# Nanobody designs against a Knr4/Smi1-like protein

The target was a Knr4/Smi1-like domain-containing protein from Desulfatibacillum.

Target sequence: MTLKSRRVQTVEKELGIELHPQYVKYLDQYGYYCSGYVEVFGYTEKFIGIDGYPCIIFTTKRLKDTYHLGPNHLLIAHTEDSDYVAVLDNDTGEVFETDINGERTLVASSFDEWFAMVRKRGYI

Starting nanobody, numbered sequentially: QVQLVESGGGLVQAGGSLRLSCAASGFTVSRANTYWYRQAPGKEREWVAAISRFGGLTEYADSVKGRFTISRDNAKNTVYLQMNSLKPEDTAVYYCYVLGEDEYWGQGTQVTVSA

Predicted structure:
């Protein structure tokens, strides 16, 4: 019998979406990942009561209109050197980058591919 | 080698002000998210304020909005909490907390607000 973790349940409830399985795996393994110049937004029990970075609920809700996010999008990272953010499409598993103008560029075909790529190169 | 040292606490009358400092060594404070927490006697530690690594964006607990200001001085590798219009219910030990690749807590500084 497999149950959704409290992390996953909380994020799905607060965002009103079902998370992509690869992002579920990310939350279960890491909660939140930060190494060097790579910060990937997430959720841990330490974020309870905080309204701010690096919580995925905060970035996805607060910045939805700023970056023109769709209903099933997660804002998963900021770039270090630009106005671009990385966004996971929960329906397709694709990751794209976008800015305040809403211009989207596909950067990975899946979250797992994206997460491996940014960790290997050492930056978002 | 990472060290967070809080200072600036003390005894102050209600309505007064204090500025707390959290001086960091062994890492660059601007590359981490920094938080102030507080813990009053017999209560759980509660979040007060946050400053993010991205552009220094700030967020506050409702109980302190408009009275407290968090800021960062990158040249001094230090985060501050300016506390104005202090109330007796602000009495607590205040802790600096940093979250990045690793997490670190400071040792705390006592703030006591007398009526």
């Amino acid at each position: 019998m497999t149950l959704k973790s409290r992390r996953v349940q909380t994020v799905e409830k607060e965002l009103g979406i079902e998370l992509h399985p690869q992002y579920v795996k990310y939350l279960d393994q890491y909660g939140y990942y930060c190494s060097g110049y790579v910060e990937v937004f997430g959720y841990t029990e330490k974020f309870i009561g905080i309204d701010g970075y690096p919580c995925i609920i905060f970035t996805t809700k607060r910045l939805k209109d700023t970056y023109h996010l769709g209903p099933n999008h997660l804002l998963i990272a900021h770039t270090e050197d630009s106005d671009y953010v990385a966004v996971l499409d929960n329906d397709t598993g694709e990751v794209f980058e976008t800015d305040i103008n809403g211009e989207r560029t596909l950067v990975a075909s899946s979250f797992d591919e994206w997460f491996a790529m940014v960790r290997k190169r050492g930056y978002i | 080698q990472v060290q967070l040292v809080e200072s600036g606490g003390g005894l102050v009358q209600a309505g007064g002000s204090l500025r707390l400092s959290c001086a960091a060594s062994g890492f660059t404070v601007s590359r981490a998210n920094t938080y102030w927490y507080r813990q009053a006697p017999g209560k759980e530690r509660e979040w007060v304020a946050a400053i993010s690594r991205f552009g220094g964006l700030t967020e506050y607990a409702d109980s302190v909005k408009g009275r407290f200001t968090i800021s960062r001085d990158n040249a001094k590798n230090t985060v501050y909490l300016q506390m104005n219009s202090l109330k007796p219910e602000d009495t607590a030990v205040y802790y600096c907390y940093v979250l990045g690749e690793d997490e670190y807590w400071g040792q705390g500084t006592q703030v006591t607000v007398s009526a």

All structures and outcomes below are computational predictions, with no experimental measurements behind them.

## L57W and E101D

With L57W and E101D, the first mutant scored far below the starting design. Binder L57 (CDR2) had rested against target Y53, while binder E101 (CDR3) had touched target C34 and hydrogen-bonded to S35 and the G36 backbone. No reliable binding mode emerged, so neither swap could be singled out.

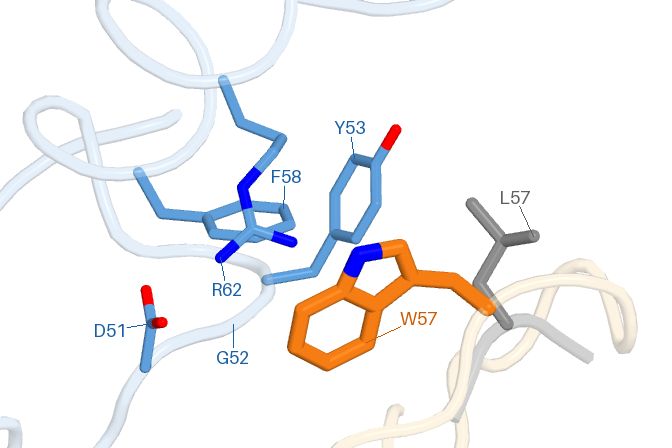
L57W overlaid on the earlier pose near target Y53, with the old side chain gray, the new one orange and target residues blue. These views use one predicted model apiece and draw its polar contacts as dashes; the discussion ignores those that don't recur across predictions.

## Y35N, R53H and L99M

The calculation disfavored Y35N, R53H and L99M together. Binder Y35 (CDR1) had contacted target I50 and the Y53 backbone, binder R53 (CDR2) had paired with target E80, and binder L99 (CDR3) had nestled against target Y32, F47 and P54. Losing an aromatic ring and a positive charge may have hurt, but the mutant's placement was too uncertain to tell.

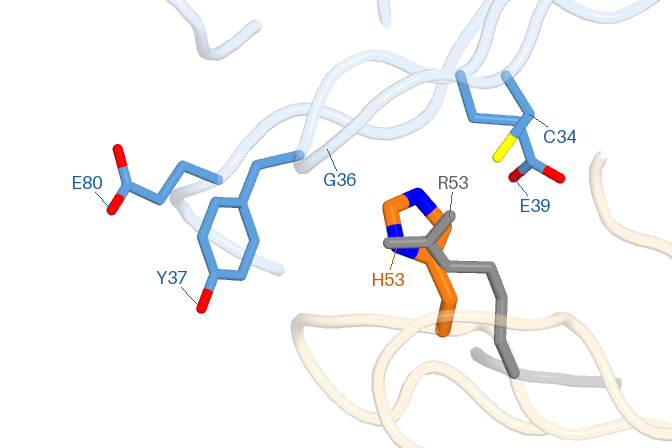
R53H beside target E39 and E80.

## E103D

E103D alone ranked worse than the start. Binder E103, in CDR3, had formed a salt bridge with target K46. Aspartate keeps that charge on a shorter side chain, but the mutant had no dependable pose, and the contacts left the drop unexplained.

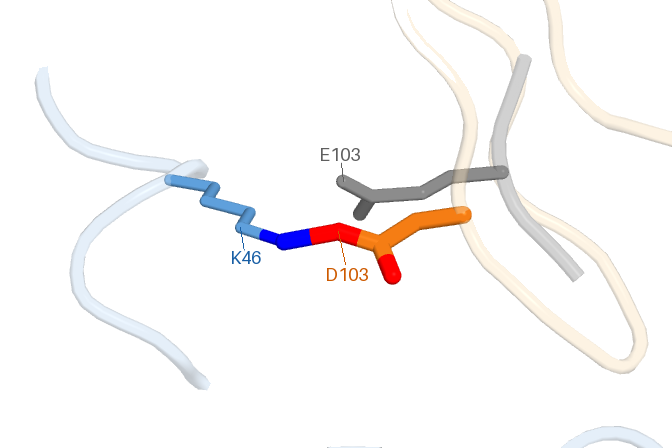
E103D beside target K46.

## N33H, S52Y and L57W

Combining N33H, S52Y and L57W outperformed the start in silico, and this mutant became the working design. In CDR1, binder H33 kept the hydrogen bond to target E39 and added packing on P54. In CDR2, binder Y52 retained serine's contact with target Y53, reached G52 and hydrogen-bonded to the Y53 backbone.

Binder W57 made no lasting contact. Elsewhere, binder R53 gained a salt bridge to target E39, and binder E59 stopped packing on target D51 and F58. The rings at 33 and 52 plausibly filled the interface better, though no swap was isolated.

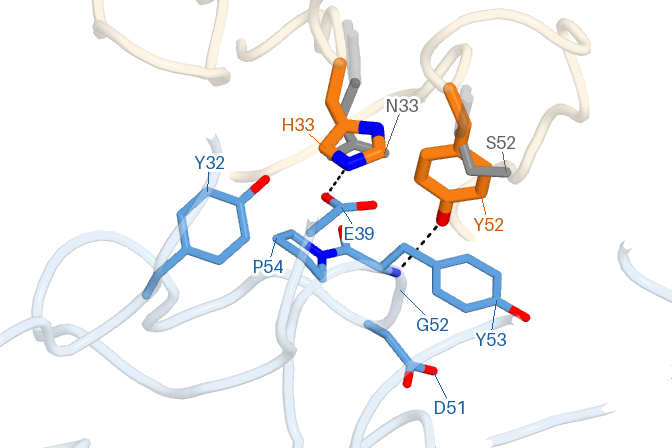
N33H and S52Y near target E39, G52, Y53 and P54.

## H33Y, Y52M and L99F

A mutant carrying H33Y, Y52M and L99F ranked far worse than the working design and could not be placed with confidence. It put larger rings at binder positions 33 and 99, both beside target P54, and removed the tyrosine that had bonded to the target's Y53 backbone. Crowding or the lost bond could have contributed.

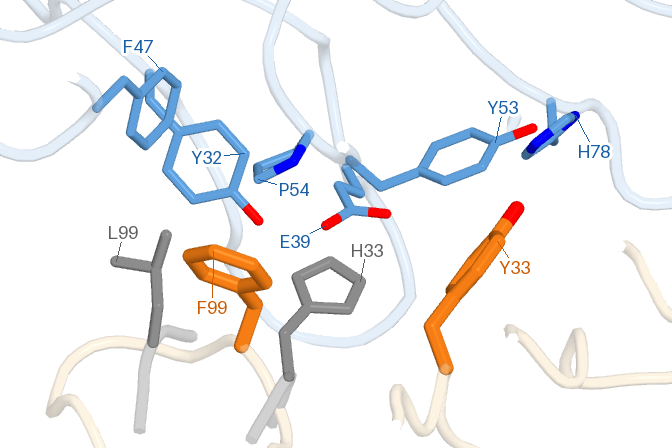
L99F and H33Y near target Y32, E39, F47 and P54.

## Y52R and R53G

Y52R with R53G underperformed in silico, and the nanobody bound in a different pose. Binder R52 lay against target H78 and E80, away from G52 and Y53. Binder R53 had engaged target E39 and the G36 backbone, whereas glycine only grazed target Y37 and E80. Removing two neighboring anchors probably let CDR2 settle elsewhere.

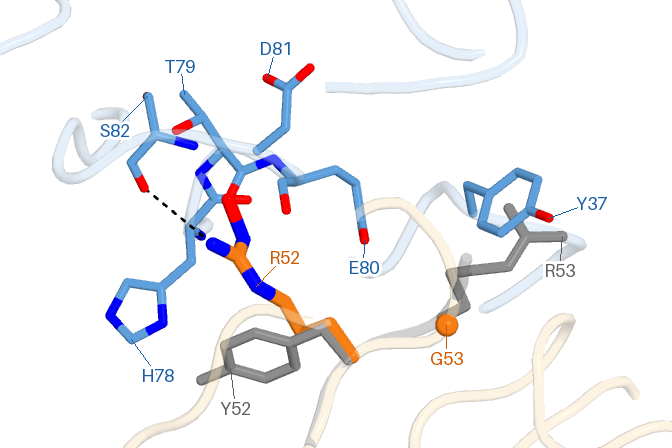
Y52R and R53G near target Y37, H78 and E80, with the old binder overlaid on the new pose.

## R31Q and Y52L

The pair R31Q and Y52L was strongly disfavored by the calculation and yielded no trustworthy pose. Binder R31 (CDR1) had only brushed target Y37. The swap at binder 52 seemed the likelier cause, since leucine lacks tyrosine's flat ring and hydroxyl.

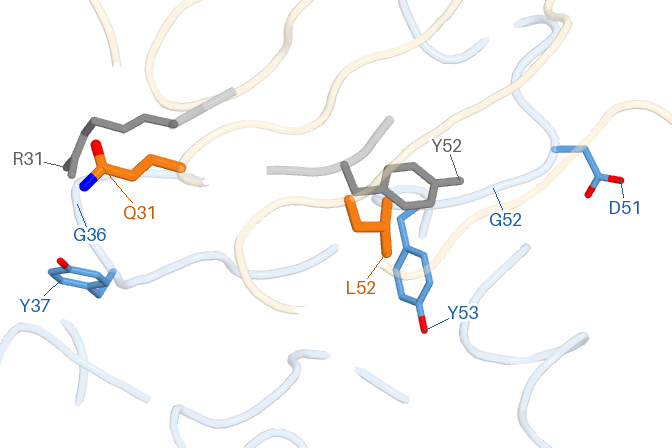
Y52L and R31Q near target Y37, G52 and Y53.

## Y52V

On its own, Y52V scored far below the working design, with no convincing binding mode. This isolated the importance of binder Y52. A short, branched valine presumably could not replace its packing on target G52 and Y53 or its backbone hydrogen bond.

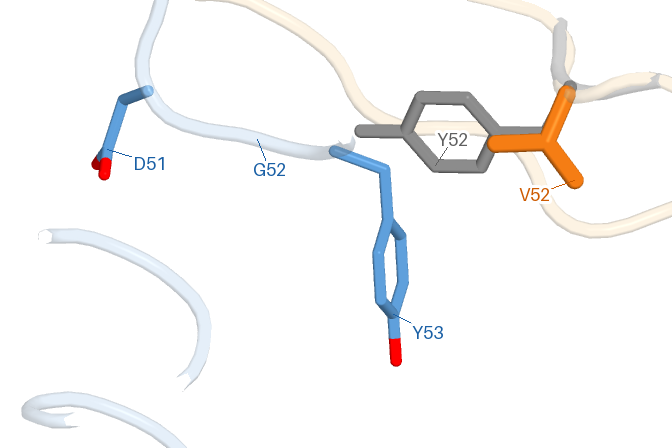
Y52V overlaid on the earlier pose near target D51, G52 and Y53.

## Y52R and F54Q

Pairing Y52R with F54Q ranked worse and changed the pose. Binder R52 left target G52 and Y53 for H78 and the S82 backbone. In CDR2, binder F54 had leaned on target Y37, but glutamine met target E80 and D81, hydrogen-bonding to the E80 backbone. These new contacts apparently did not make up for the aromatic ones.

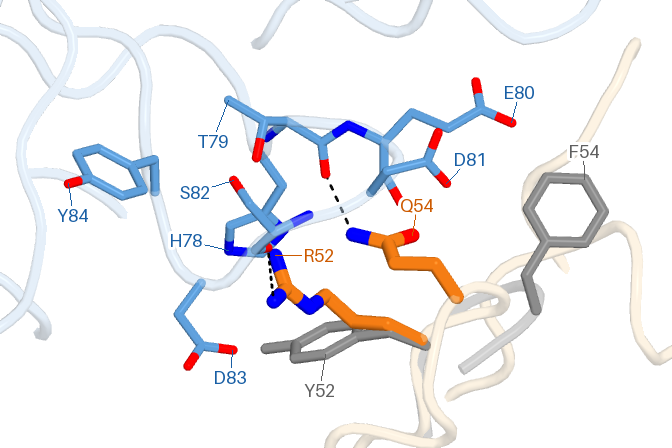
Y52R and F54Q near target H78, E80, D81 and S82, with the old binder overlaid on the new pose.

## Y97F

Y97F scored about level with the working design and was not kept. Binder Y97, in CDR3, had only skimmed target K46, and phenylalanine made no consistent contact, suggesting that the hydroxyl contributed little.

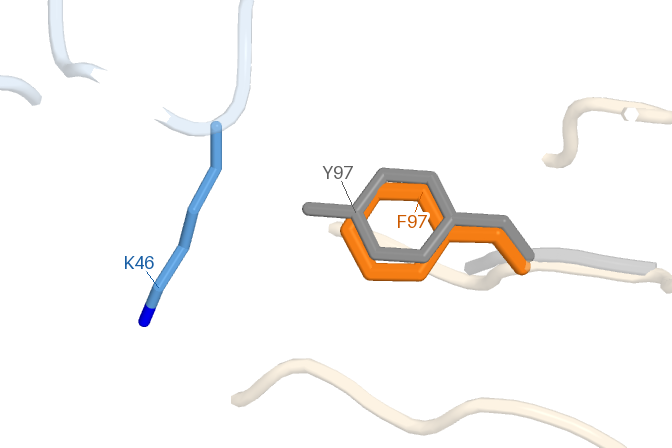
Y97F near target K46.

## Y35K, G100A and E101D

The calculation disfavored the combination of Y35K, G100A and E101D. Binder K35 hydrogen-bonded to the backbone of target D51 and Y53 but lost tyrosine's packing on I50. Binder A100 (CDR3), like the glycine before it, hardly reached the target. Binder D101 kept none of glutamate's contacts with target C34, S35 and G36, perhaps because it was too short.

The pose shifted, and binder Y52 lost its backbone bond while binder L99 left target Y32. New packing by binder H33 and Y97 did not appear to compensate.

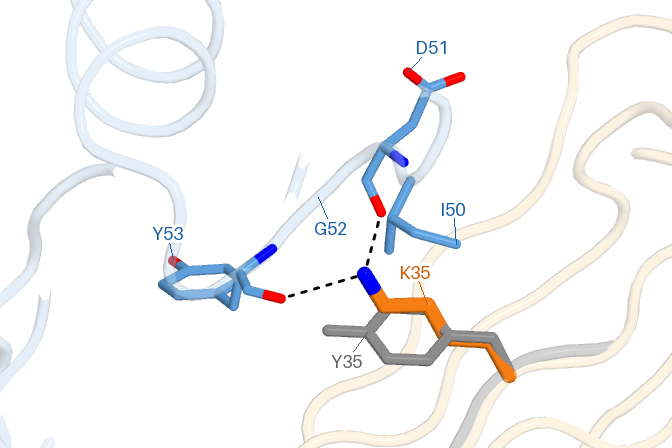
Y35K near target I50, D51 and Y53, with the old binder overlaid on the new pose.

## H33Y, L99F and G100L

With H33Y, L99F and G100L, the mutant underperformed by a wide margin in silico, and its pose was unresolved. All three swaps added bulk, including at binder G100, which had lightly touched target Y32 and C34. Binder Y52 was intact this time, so crowding around target Y32 and P54 was a plausible explanation.

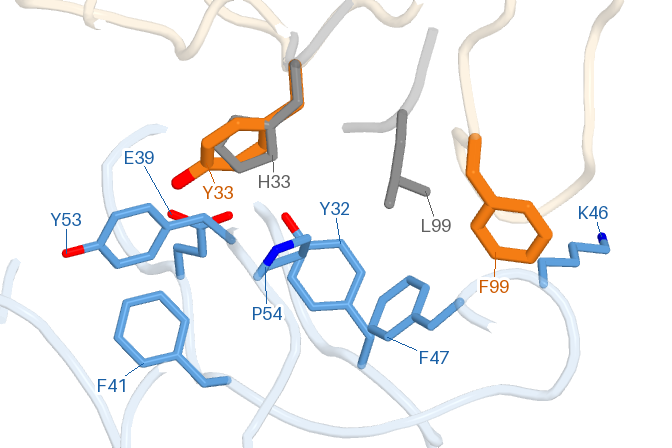
H33Y and L99F overlaid on the earlier pose near target Y32, E39, F47 and P54.

## F54N and L99V

F54N plus L99V scored below the working design. Binder N54 gave up target Y37 for a faint contact with E80, and binder V99 held target Y32 but lost F47 and P54. The pose moved, breaking the bond from binder Y52 to the target's Y53 backbone. Both smaller side chains probably left hydrophobic surface uncovered.

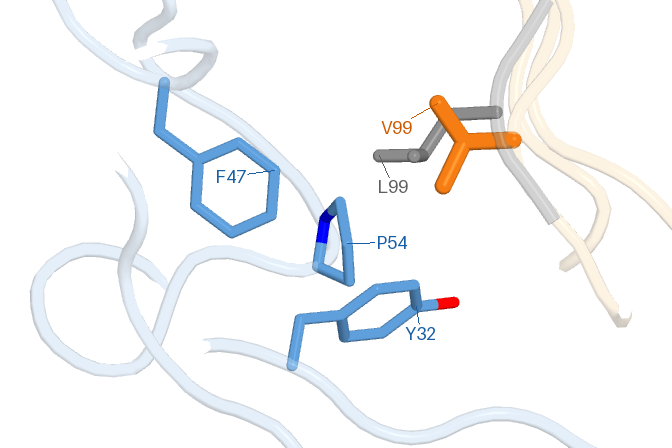
L99V near target Y32, F47 and P54.

## E103D

E103D, now made alongside H33, Y52 and W57, ranked far better and was carried into the working design. Binder D103 packed on target K46 and formed a salt bridge with it, just as glutamate had, so the contacts did not explain the gain. The same swap had been disfavored in the starting design, showing that its predicted effect depended on the rest of the binder.

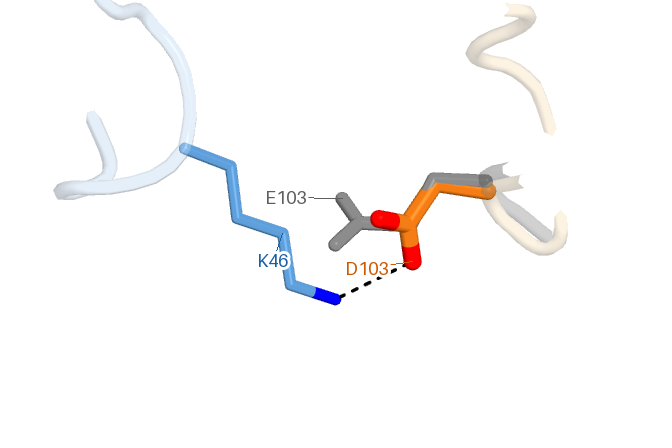
E103D next to target K46.

## R31W and D103Y

R31W with D103Y was favored by the calculation, and the mutant became the working design. Binder W31 packed against target G36 and Y37, which arginine had scarcely touched. Binder Y103 lost the salt bridge but still lay against target K46. Broad rings may have suited the exposed glycine backbone and lysine's hydrocarbon stem, although the two contributions were not separated.

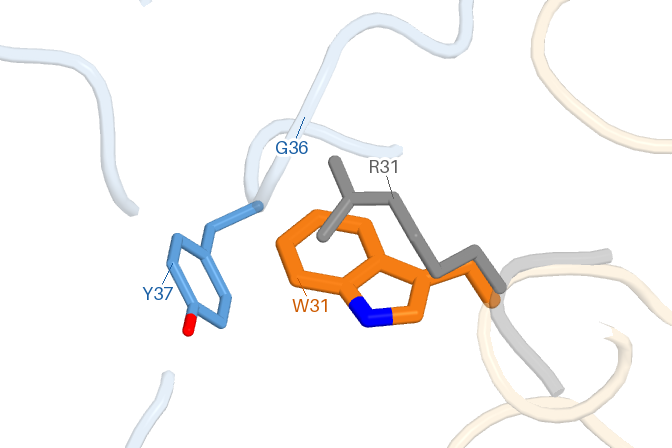
R31W beside target G36 and Y37.

## H33N, Y52M and L99F

The mutant with H33N, Y52M and L99F ranked far worse. Binder N33 still bonded to target E39 but lost P54, binder M52 moved from target G52 and Y53 to H78, and binder F99 retained only target Y32.

In the shifted pose, the binder's own Y37 took over the contacts with target I50 and the Y53 backbone from binder Y35, and binder W31 lost target G36. The decline was consistent with the earlier replacements of binder Y52 and L99.

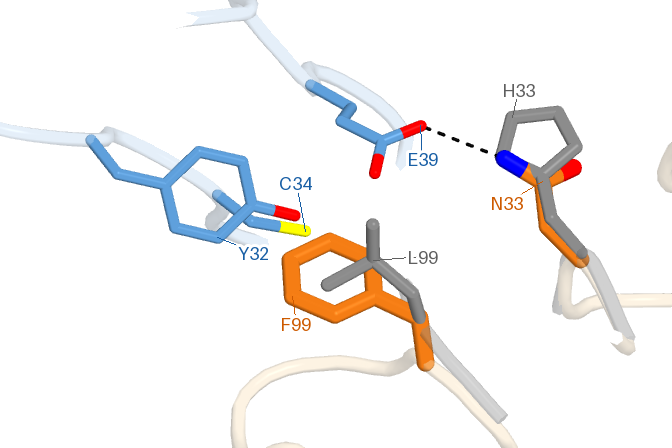
L99F and H33N near target Y32, C34 and E39, with the old binder overlaid on the new pose.

## The final design

The best design carried R31W, N33H, S52Y, L57W and E103Y. It scored far above the start and had a confidently predicted interface.

Final sequence: QVQLVESGGGLVQAGGSLRLSCAASGFTVSWAHTYWYRQAPGKEREWVAAIYRFGGWTEYADSVKGRFTISRDNAKNTVYLQMNSLKPEDTAVYYCYVLGEDYYWGQGTQVTVSA

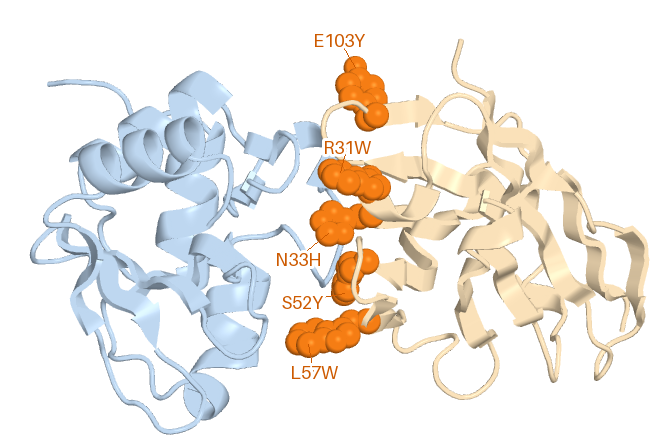
The final complex, with the target pale blue, the binder pale orange and side chains that differ from the start as orange spheres.

## What this target wants from a binder

The predictions favored aromatic coverage of the target loop from I50 to P54. Binder Y52 had the clearest support, packing on target G52 and Y53 and bonding to the backbone. Binder Y35 and framework W47 covered target I50, and a medium-sized leucine at binder 99 spanned target Y32, F47 and P54.

Around this core, favored designs met target E39 with a hydrogen-bonding histidine at binder 33 and a positive arginine at 53. They covered target Y37 with rings at binder 31 and 54, and used glutamates at binder 101 and 59 to reach target S35 and R62. Binder 103 could meet target K46 with either an acid or a tyrosine.

The calculations argued most directly against replacing binder Y52. Changing L99, enlarging H33, shortening E101 and making F54 polar were also disfavored, though only in combination with other swaps.